The target is MORN repeat-containing protein 2.

Target sequence: MNCVFQLFLLFSTEGECSRLASGVIMRSGTGKHTSENGIVYTGEWHEDKMHGTGTLQLPSGALYEGEFKDNMYHGTGTYTFPDGSTYKGHFHKNRLEGEGAFTNMQGLVWTGEFHGKAALGLKMQHNI

Starting binder sequence: QEESSEESEVAKKFRKYLEDSEYLKRYNLLQQAVRFLEKNGLLDKEYRIRKISKSEVPAAEENPDSKVLTDSDGDYYVLEPV

Co-folded model of the target and the binder:
């Protein structure tokens, strides 16, 4: 079934929902959520959590496109920073985790293995 | 049709998770490291970024090919050639 919720411009949400035996309605399937501070999520949901493939637009201008699990960046994705630079690679519980590439605003690509704020094997890709 | 107080609490948790996801925006050690390497023409070597203690900072700052980085939590990291 489909749901539309809007609470006095504080937030809105629309998309597929499910009803539990208790009567509680949860977002499940595809949908869009817009919060009062300008956060916009469009994508898959599981039991009111961002889960599966989706796009998260943040008020800062940052953008995440990729996989989610339990409201967190998870698996493969691309994070675009407010200045337009990007990280494309792997995520676990919102952290950079695994192989990836950072591309600055001029298009220079730095590859490496990322573990949160730490990095190994960070080098510029010269032969593009 | 209906919204319970339980859904209002789920909305609060959802908002909190979105705020926690701002983590990557606010702590951009990778951008700091890359800007340093590019500004100084250090484009031909392989580097690492590792966490260091405050006591290690003076020695790391003496190396012209390395850079001490800080996050908003007050933790120190070093960008250094491998």
């Amino acid at each position: 079934m489909n749901c539309v919720f809007q609470l006095f411009l504080l937030f809105s949400t629309e998309g597929e929902c499910s009803r539990l035996a208790s009567g509680v309605i949860m977002r499940s399937g595809t949908g869009k959520h817009t919060s009062e501070n300008g956060i916009v999520y469009t994508g898959e949901w599981h039991e009111d959590k961002m889960h599966g493939t989706g796009t998260l637009q943040l008020p800062s201008g940052a953008l995440y496109e990729g996989e989610f699990k339990d409201n967190m960046y998870h698996g493969t994705g691309t994070y675009t920073f407010p200045d337009g630079s990007t990280y494309k690679g792997h995520f676990h519980k919102n952290r950079l985790e695994g192989e990836g590439a950072f591309t600055n605003m001029q298009g220079l690509v730095w590859t490496g293995e990322f573990h949160g704020k730490a990095a190994l094997g960070l080098k510029m890709q010269h032969n593009i | 049709q209906e919204e319970s107080s339980e859904e209002s609490e789920v909305a609060k948790k959802f908002r909190k998770y979105l705020e926690d996801s701002e983590y990557l925006k606010r702590y951009n050690l990778l951008q700091q490291a890359v800007r340093f390497l590019e500004k100084n023409g250090l484009l031909d070597k392989e580097y690492r970024i590792r966490k260091i203690s405050k006591s290690e900072v003076p020695a790391a700052e003496e190396n012209p090919d390395s850079k001490v980085l800080t996050d908003s939590d007050g933790d120190y990291y070093v960008l250094e050639p491998v």

Every structure and outcome here is computed rather than measured, so each effect on binding is at best a reasonable guess.

## Candidate 1

What does p.Glu7Gly + p.Asp20His + p.Tyr47Ala do to the starting binder? Predicted affinity decreases sharply. Originally, the binder's Glu7 (first helix) and Asp20 (a loop) graze target Phe5 and Asn94 respectively, while Tyr47 (first strand) pairs its backbone with target Gly121 and Leu122. The mutant cannot be placed reliably, and no single mutation can be blamed. The starting binder remains the parent sequence, on which candidates are built until one outranks it.

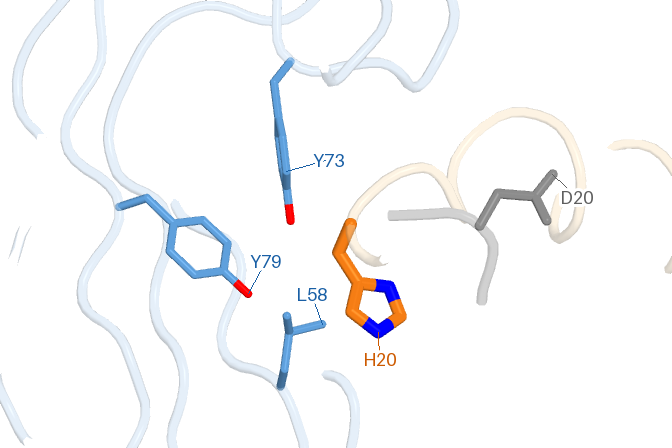
p.Asp20His on the parent's pose near target Leu58, Tyr73 and Tyr79, with the old side chain gray, the new one orange and target residues blue. Here and below, any dashes link polar atoms that lie close in one sampled model; a bond that most other predictions lack is treated as absent in the text.

## Candidate 2

How does p.Arg15Trp + p.Tyr23His + p.Glu38Arg fare? It ranks far lower, with no dependable pose. Of these helical binder residues, Glu38 is the most engaged, hydrogen-bonding to target Asn104 and Trp110. Arginine cannot accept such bonds, which may matter, although the other mutations could contribute.

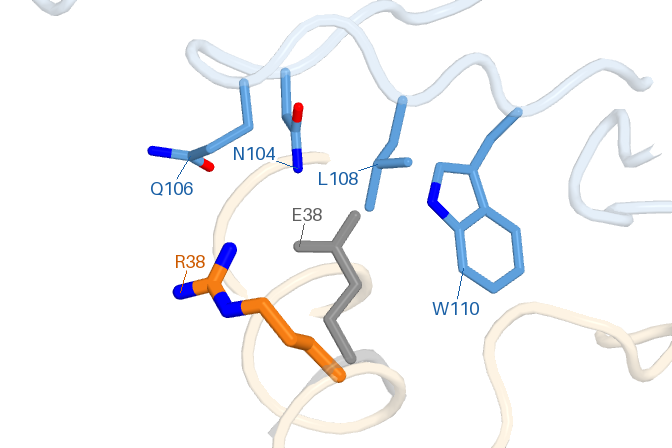
p.Glu38Arg on the parent's pose, with target Asn104, Gln106, Leu108 and Trp110.

## Candidate 3

What follows from p.Leu24Asp, in the second helix? Predicted binding is much weaker. The binder's Leu24 rests against target Tyr73 and Tyr79, whereas the mutant finds no convincing placement. Burying a short, charged side chain against those rings is probably costly.

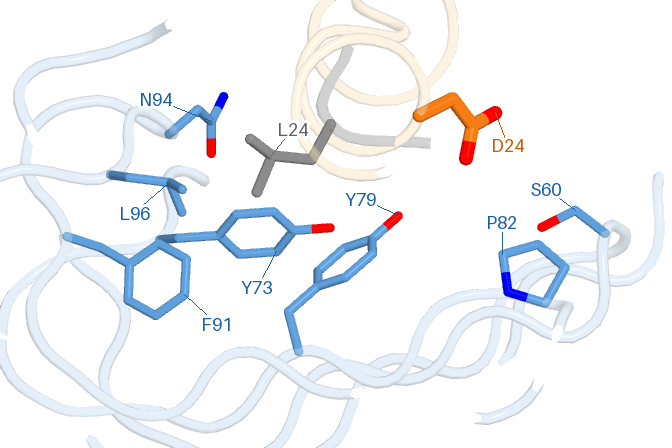
p.Leu24Asp on the parent's pose, among target residues including Tyr73 and Tyr79.

## Candidate 4

How does p.Leu18Phe + p.Tyr27Phe + p.Glu46Asp compare? The combination is predicted to be strongly deleterious. In the parent, helical Leu18 and Tyr27 touch target Ile39 and Lys117 respectively, and loop residue Glu46 meets target Gly121. Each swap is chemically modest, and without a reliable mutant pose the contacts cannot explain the loss.

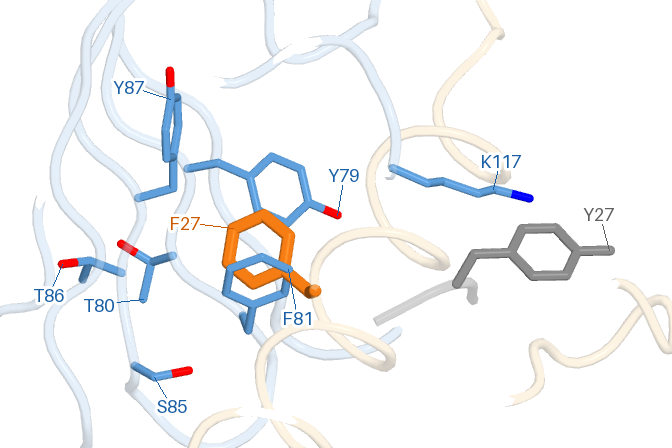
p.Tyr27Phe on the parent's pose, near target residues including Phe81 and Lys117.

## Candidate 5

What is the effect of p.Tyr27Arg + p.Leu29Tyr + p.Lys45Leu? Predicted affinity decreases greatly, and the pose becomes uncertain. The parent's second helix contacts target Lys117 through Tyr27 and Leu29, while its loop residue Lys45 only skims the target. An arginine near Lys117 could be repelled, but that effect is not isolated.

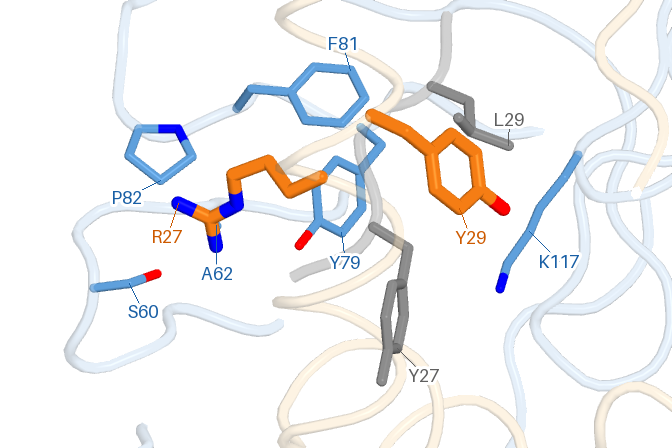
p.Tyr27Arg + p.Leu29Tyr on the parent's pose, near target residues including Tyr79, Phe81 and Lys117.

## Candidate 6

What does p.Glu3Leu do in the binder's opening loop? It is predicted to be deleterious. Glu3 lies against target Phe5, but leucine keeps no lasting contact. The binder shifts, bringing its Arg35 near target Arg27, and that meeting of positive charges may add to the penalty.

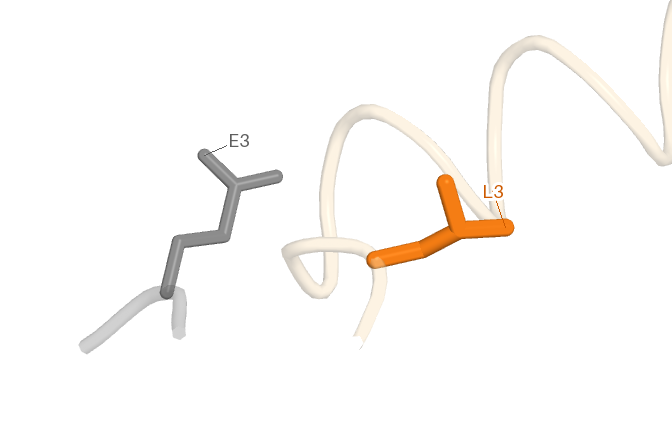
p.Glu3Leu, with the parent overlaid on the new pose and no target residue close enough to draw.

## Candidate 7

Where does p.Tyr47Phe rank? About level with the parent sequence, which is retained. The binder shifts and residue 47 loses its backbone hydrogen bonds to target Gly121 and Leu122. New contacts, including a salt bridge from binder Lys39 to target Asp48, may compensate.

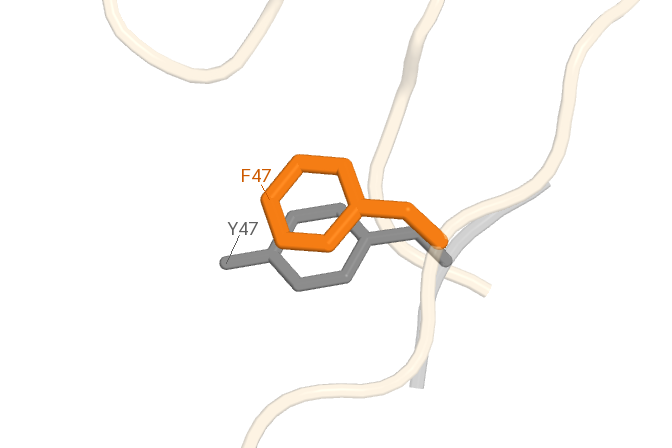
p.Tyr47Phe, with the parent overlaid on the new pose and no target residue within drawing range.

## Candidate 8

What happens with p.Lys25Tyr, in the second helix? Predicted binding is far weaker, and no trustworthy pose emerges. Binder Lys25 only brushes target Ser60, so its contacts do not account for so large an effect.

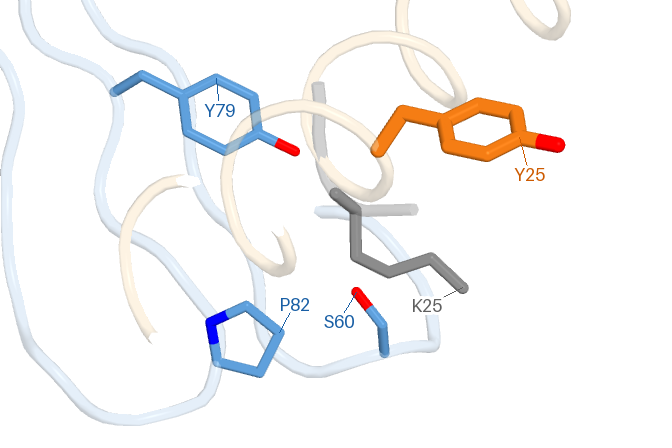
p.Lys25Tyr on the parent's pose, with target Ser60, Tyr79 and Pro82.

## Candidate 9

How does p.Arg26Met, in the same helix, fare? Predicted affinity increases, and this becomes the parent sequence. Binder Arg26 has no stable partner, whereas methionine settles against target Arg95, Leu96, Gly116 and Lys117. An uncharged, flexible chain plausibly suits the leucine and the hydrocarbon stems of the basic residues, which would repel arginine. The pose also shifts, and binder Leu18 replaces Leu24 against target Tyr73.

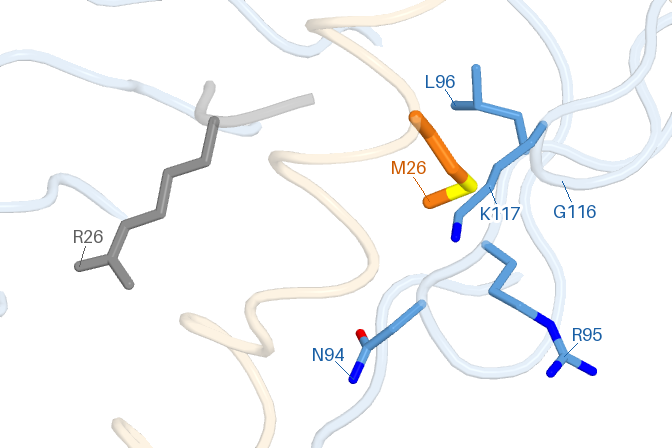
p.Arg26Met in the new pose, with target Asn94, Arg95, Leu96, Gly116 and Lys117.

## Candidate 10

What comes of p.Leu30Ala? This candidate ranks far lower and cannot be positioned with confidence. Leu30 reaches from the binder's second helix to target Phe102 and Phe114. Alanine is probably too short to fill that hydrophobic space.

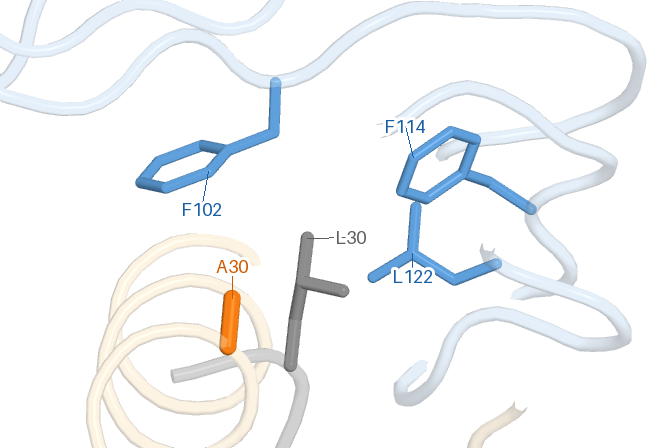
p.Leu30Ala, with target Phe102, Phe114 and Leu122.

## Candidate 11

What does p.Tyr47Phe do now that the binder carries Met26? Predicted binding is weaker. The backbone bonds to target Gly121 and Leu122 survive, but binder Glu38 loses its hydrogen bond to target Trp110, and Met26 its contact with target Gly116. These indirect changes may explain why a previously neutral mutation now carries a cost.

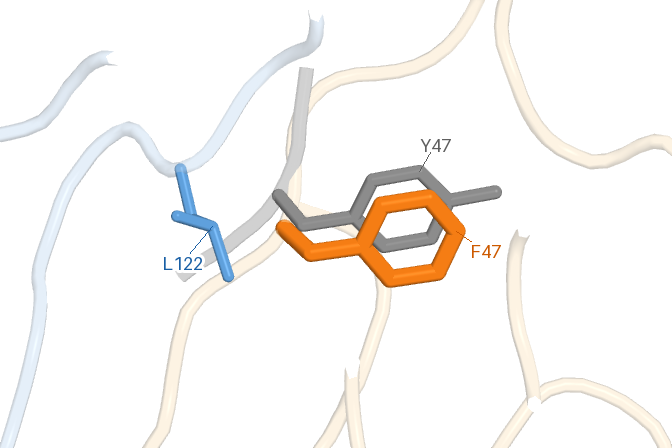
p.Tyr47Phe beside target Leu122.

## Candidate 12

How does p.Leu18Glu, in the first helix, compare? It is predicted to be neutral and is not kept. Leucine's contacts with target Met50, Leu56 and Tyr73 give way to a hydrogen bond with target Asn37. As the pose shifts, binder Phe14 gains target Ser35 and Tyr41, so gains and losses may cancel.

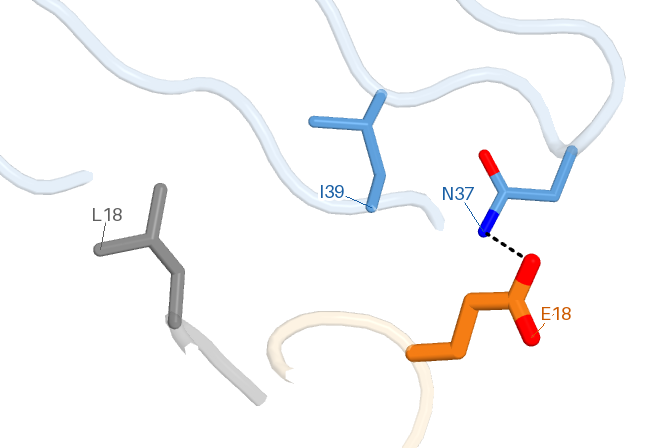
p.Leu18Glu in the new pose, with target Asn37 and Ile39.

## Candidate 13

What results from p.Arg15Lys + p.Leu18Ala + p.Leu30Glu? Predicted affinity decreases. The binder adopts a different pose, with Ala18 against target Lys117 and neither Lys15 nor Glu30 steadily engaged. Losing the leucines' hydrophobic contacts is a likely cause, though the contributions cannot be separated.

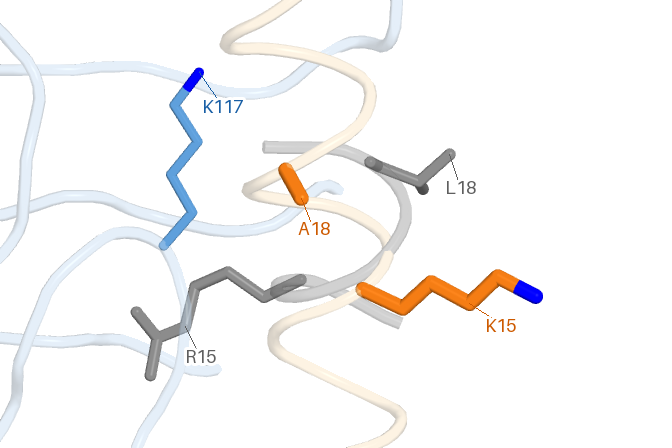
p.Arg15Lys + p.Leu18Ala in the new pose, with target Lys117.

## Candidate 14

What is the effect of p.Tyr23Val, early in the second helix? It is predicted to be beneficial and joins Met26 in the parent sequence. Valine keeps tyrosine's contacts with target Tyr73, Tyr79, Phe91 and Leu96, exchanging Asn94 for Phe81. A compact nonpolar group seems to fit this aromatic cluster better. Binder Met26 also reaches target Phe114.

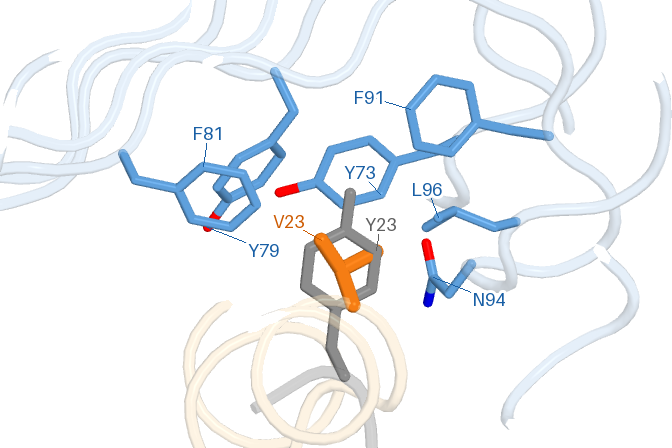
p.Tyr23Val, with target Tyr73, Tyr79, Phe81, Phe91, Asn94 and Leu96.

## Candidate 15

What does p.Tyr17Phe do in the first helix? Predicted affinity is essentially unchanged, so the parent sequence stands. Without the hydroxyl, the ring keeps target Asn71 and Met72 and adds Met50, Leu56 and Asn94. Extra contacts evidently need not raise a candidate's rank.

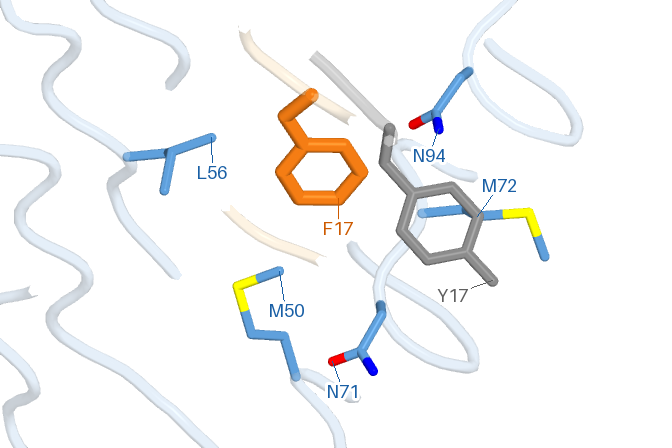
p.Tyr17Phe, with target Met50, Leu56, Asn71, Met72 and Asn94.

## Candidate 16

How does p.Lys13Ala + p.Tyr17Phe + p.Leu18Glu fare? Predicted binding is stronger, and all three first-helix mutations enter the parent sequence. Binder Ala13 touches target Asn71, whereas lysine has no consistent partner. Residue 17 moves from target Asn71 and Met72 to Met50, Leu56, Phe68 and Tyr73, while residue 18 gives up Leu56 and Tyr73 but keeps Ile39.

The phenylalanine may be taking over the hydrophobic patch that leucine vacates. However, the mutations at 17 and 18 are each neutral when tried singly and p.Lys13Ala is untested alone, so the credit belongs to the set.

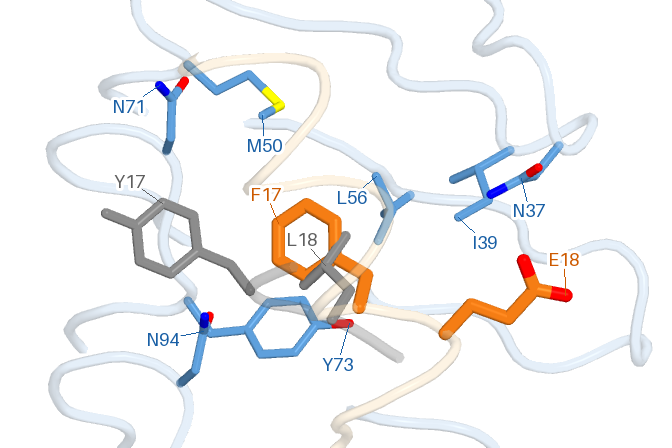
p.Tyr17Phe + p.Leu18Glu in the new pose, near target residues including Ile39, Met50, Leu56 and Tyr73.

## Candidate 17

Where does p.Val23Tyr + p.Glu38Leu + p.Tyr77Gln rank? Lower than the parent sequence. Binder Leu38 still touches target Leu108 and Trp110 but cannot make glutamate's hydrogen bonds. In the binder's third strand, Gln77 nearly loses target Lys117, to which tyrosine hydrogen-bonds. Binder Tyr23 bonds to the backbone of target Asn94 but forfeits Phe81. Any of these losses could contribute.

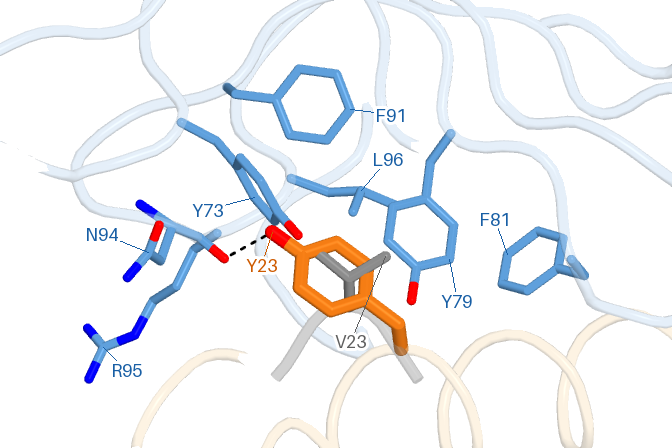
p.Val23Tyr among target residues including Tyr73, Tyr79, Phe81 and Asn94.

## Candidate 18

What follows from p.Met26Gln? Predicted affinity decreases steeply. Binder Met26 nestles against target Phe114, Gly116 and Lys117, whereas glutamine holds no contact and the binder sits differently. Since the side chains are similar in size, nonpolar character appears to be what matters.

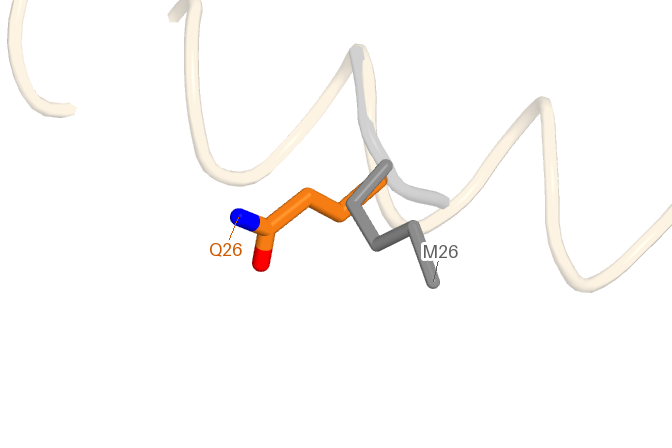
p.Met26Gln, with the parent overlaid on the new pose and no target residue near enough to show.

## Candidate 19

What happens with p.Glu6Gln, in the first helix? It is predicted to be neutral and is not adopted. Binder Glu6 forms a salt bridge with target Arg27 but also lies near the negative target Asp48. Glutamine simply rests against Asp48, so removing an attraction and a repulsion together may balance out.

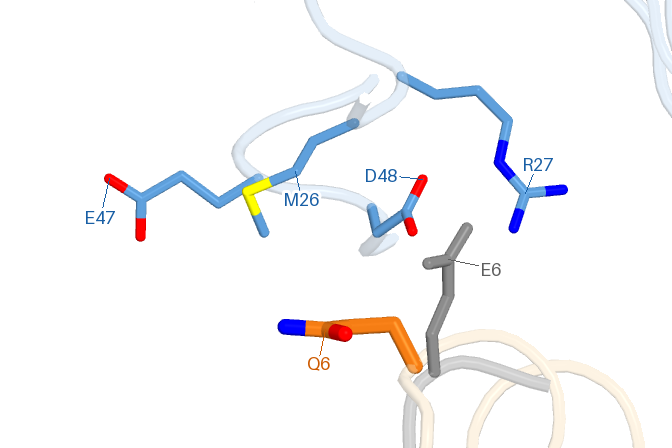
p.Glu6Gln, with target Met26, Arg27, Glu47 and Asp48.

## What the target wants from a binder

Candidate 16 is the best overall. It carries p.Lys13Ala + p.Tyr17Phe + p.Leu18Glu + p.Tyr23Val + p.Arg26Met and ranks far higher than the starting binder.

Final sequence: QEESSEESEVAKAFRKFEEDSEVLKMYNLLQQAVRFLEKNGLLDKEYRIRKISKSEVPAAEENPDSKVLTDSDGDYYVLEPV

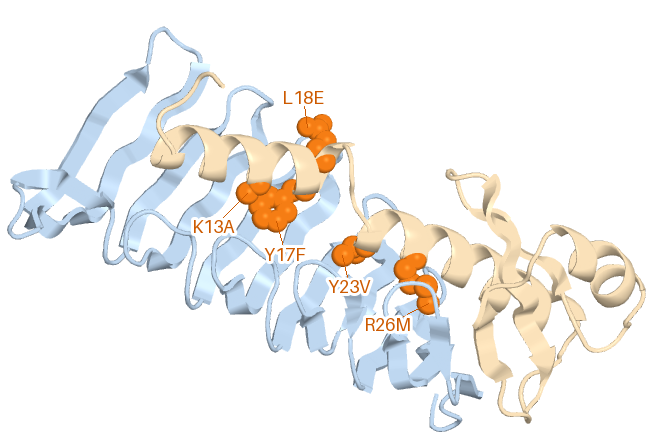
The whole final complex, with the target pale blue, the binder pale orange and side chains that differ from the start as orange spheres.

The predictions favor a second helix that presents nonpolar side chains to the target's aromatic surface. Single mutations support compact valine at binder position 23, leucine at 24 against target Tyr79 and Phe81, methionine at 26 beside target Phe114 and Lys117, and leucine at 30 against target Phe102 and Phe114. In the first helix, they favor Ala13, Phe17 and Glu18 only as a group, with the ring on target Met50, Leu56, Phe68 and Tyr73.

Polar contacts surround this core, though their individual value is less certain. Binder Glu38 hydrogen-bonds to target Asn104 and Trp110, binder Asp71, Asp73 and Tyr77 hold target Lys117, and the backbones of binder Tyr47 and Ile49 pair with target Ala119, Gly121 and Leu122.

The predictions disfavor charged or polar replacements at binder positions 24 and 26, and shortening the leucine at 30. They also argue against leucine at 3, tyrosine at 25 and, once Met26 is present, phenylalanine at 47, so even peripheral or conservative mutations need checking in the sequence that will carry them.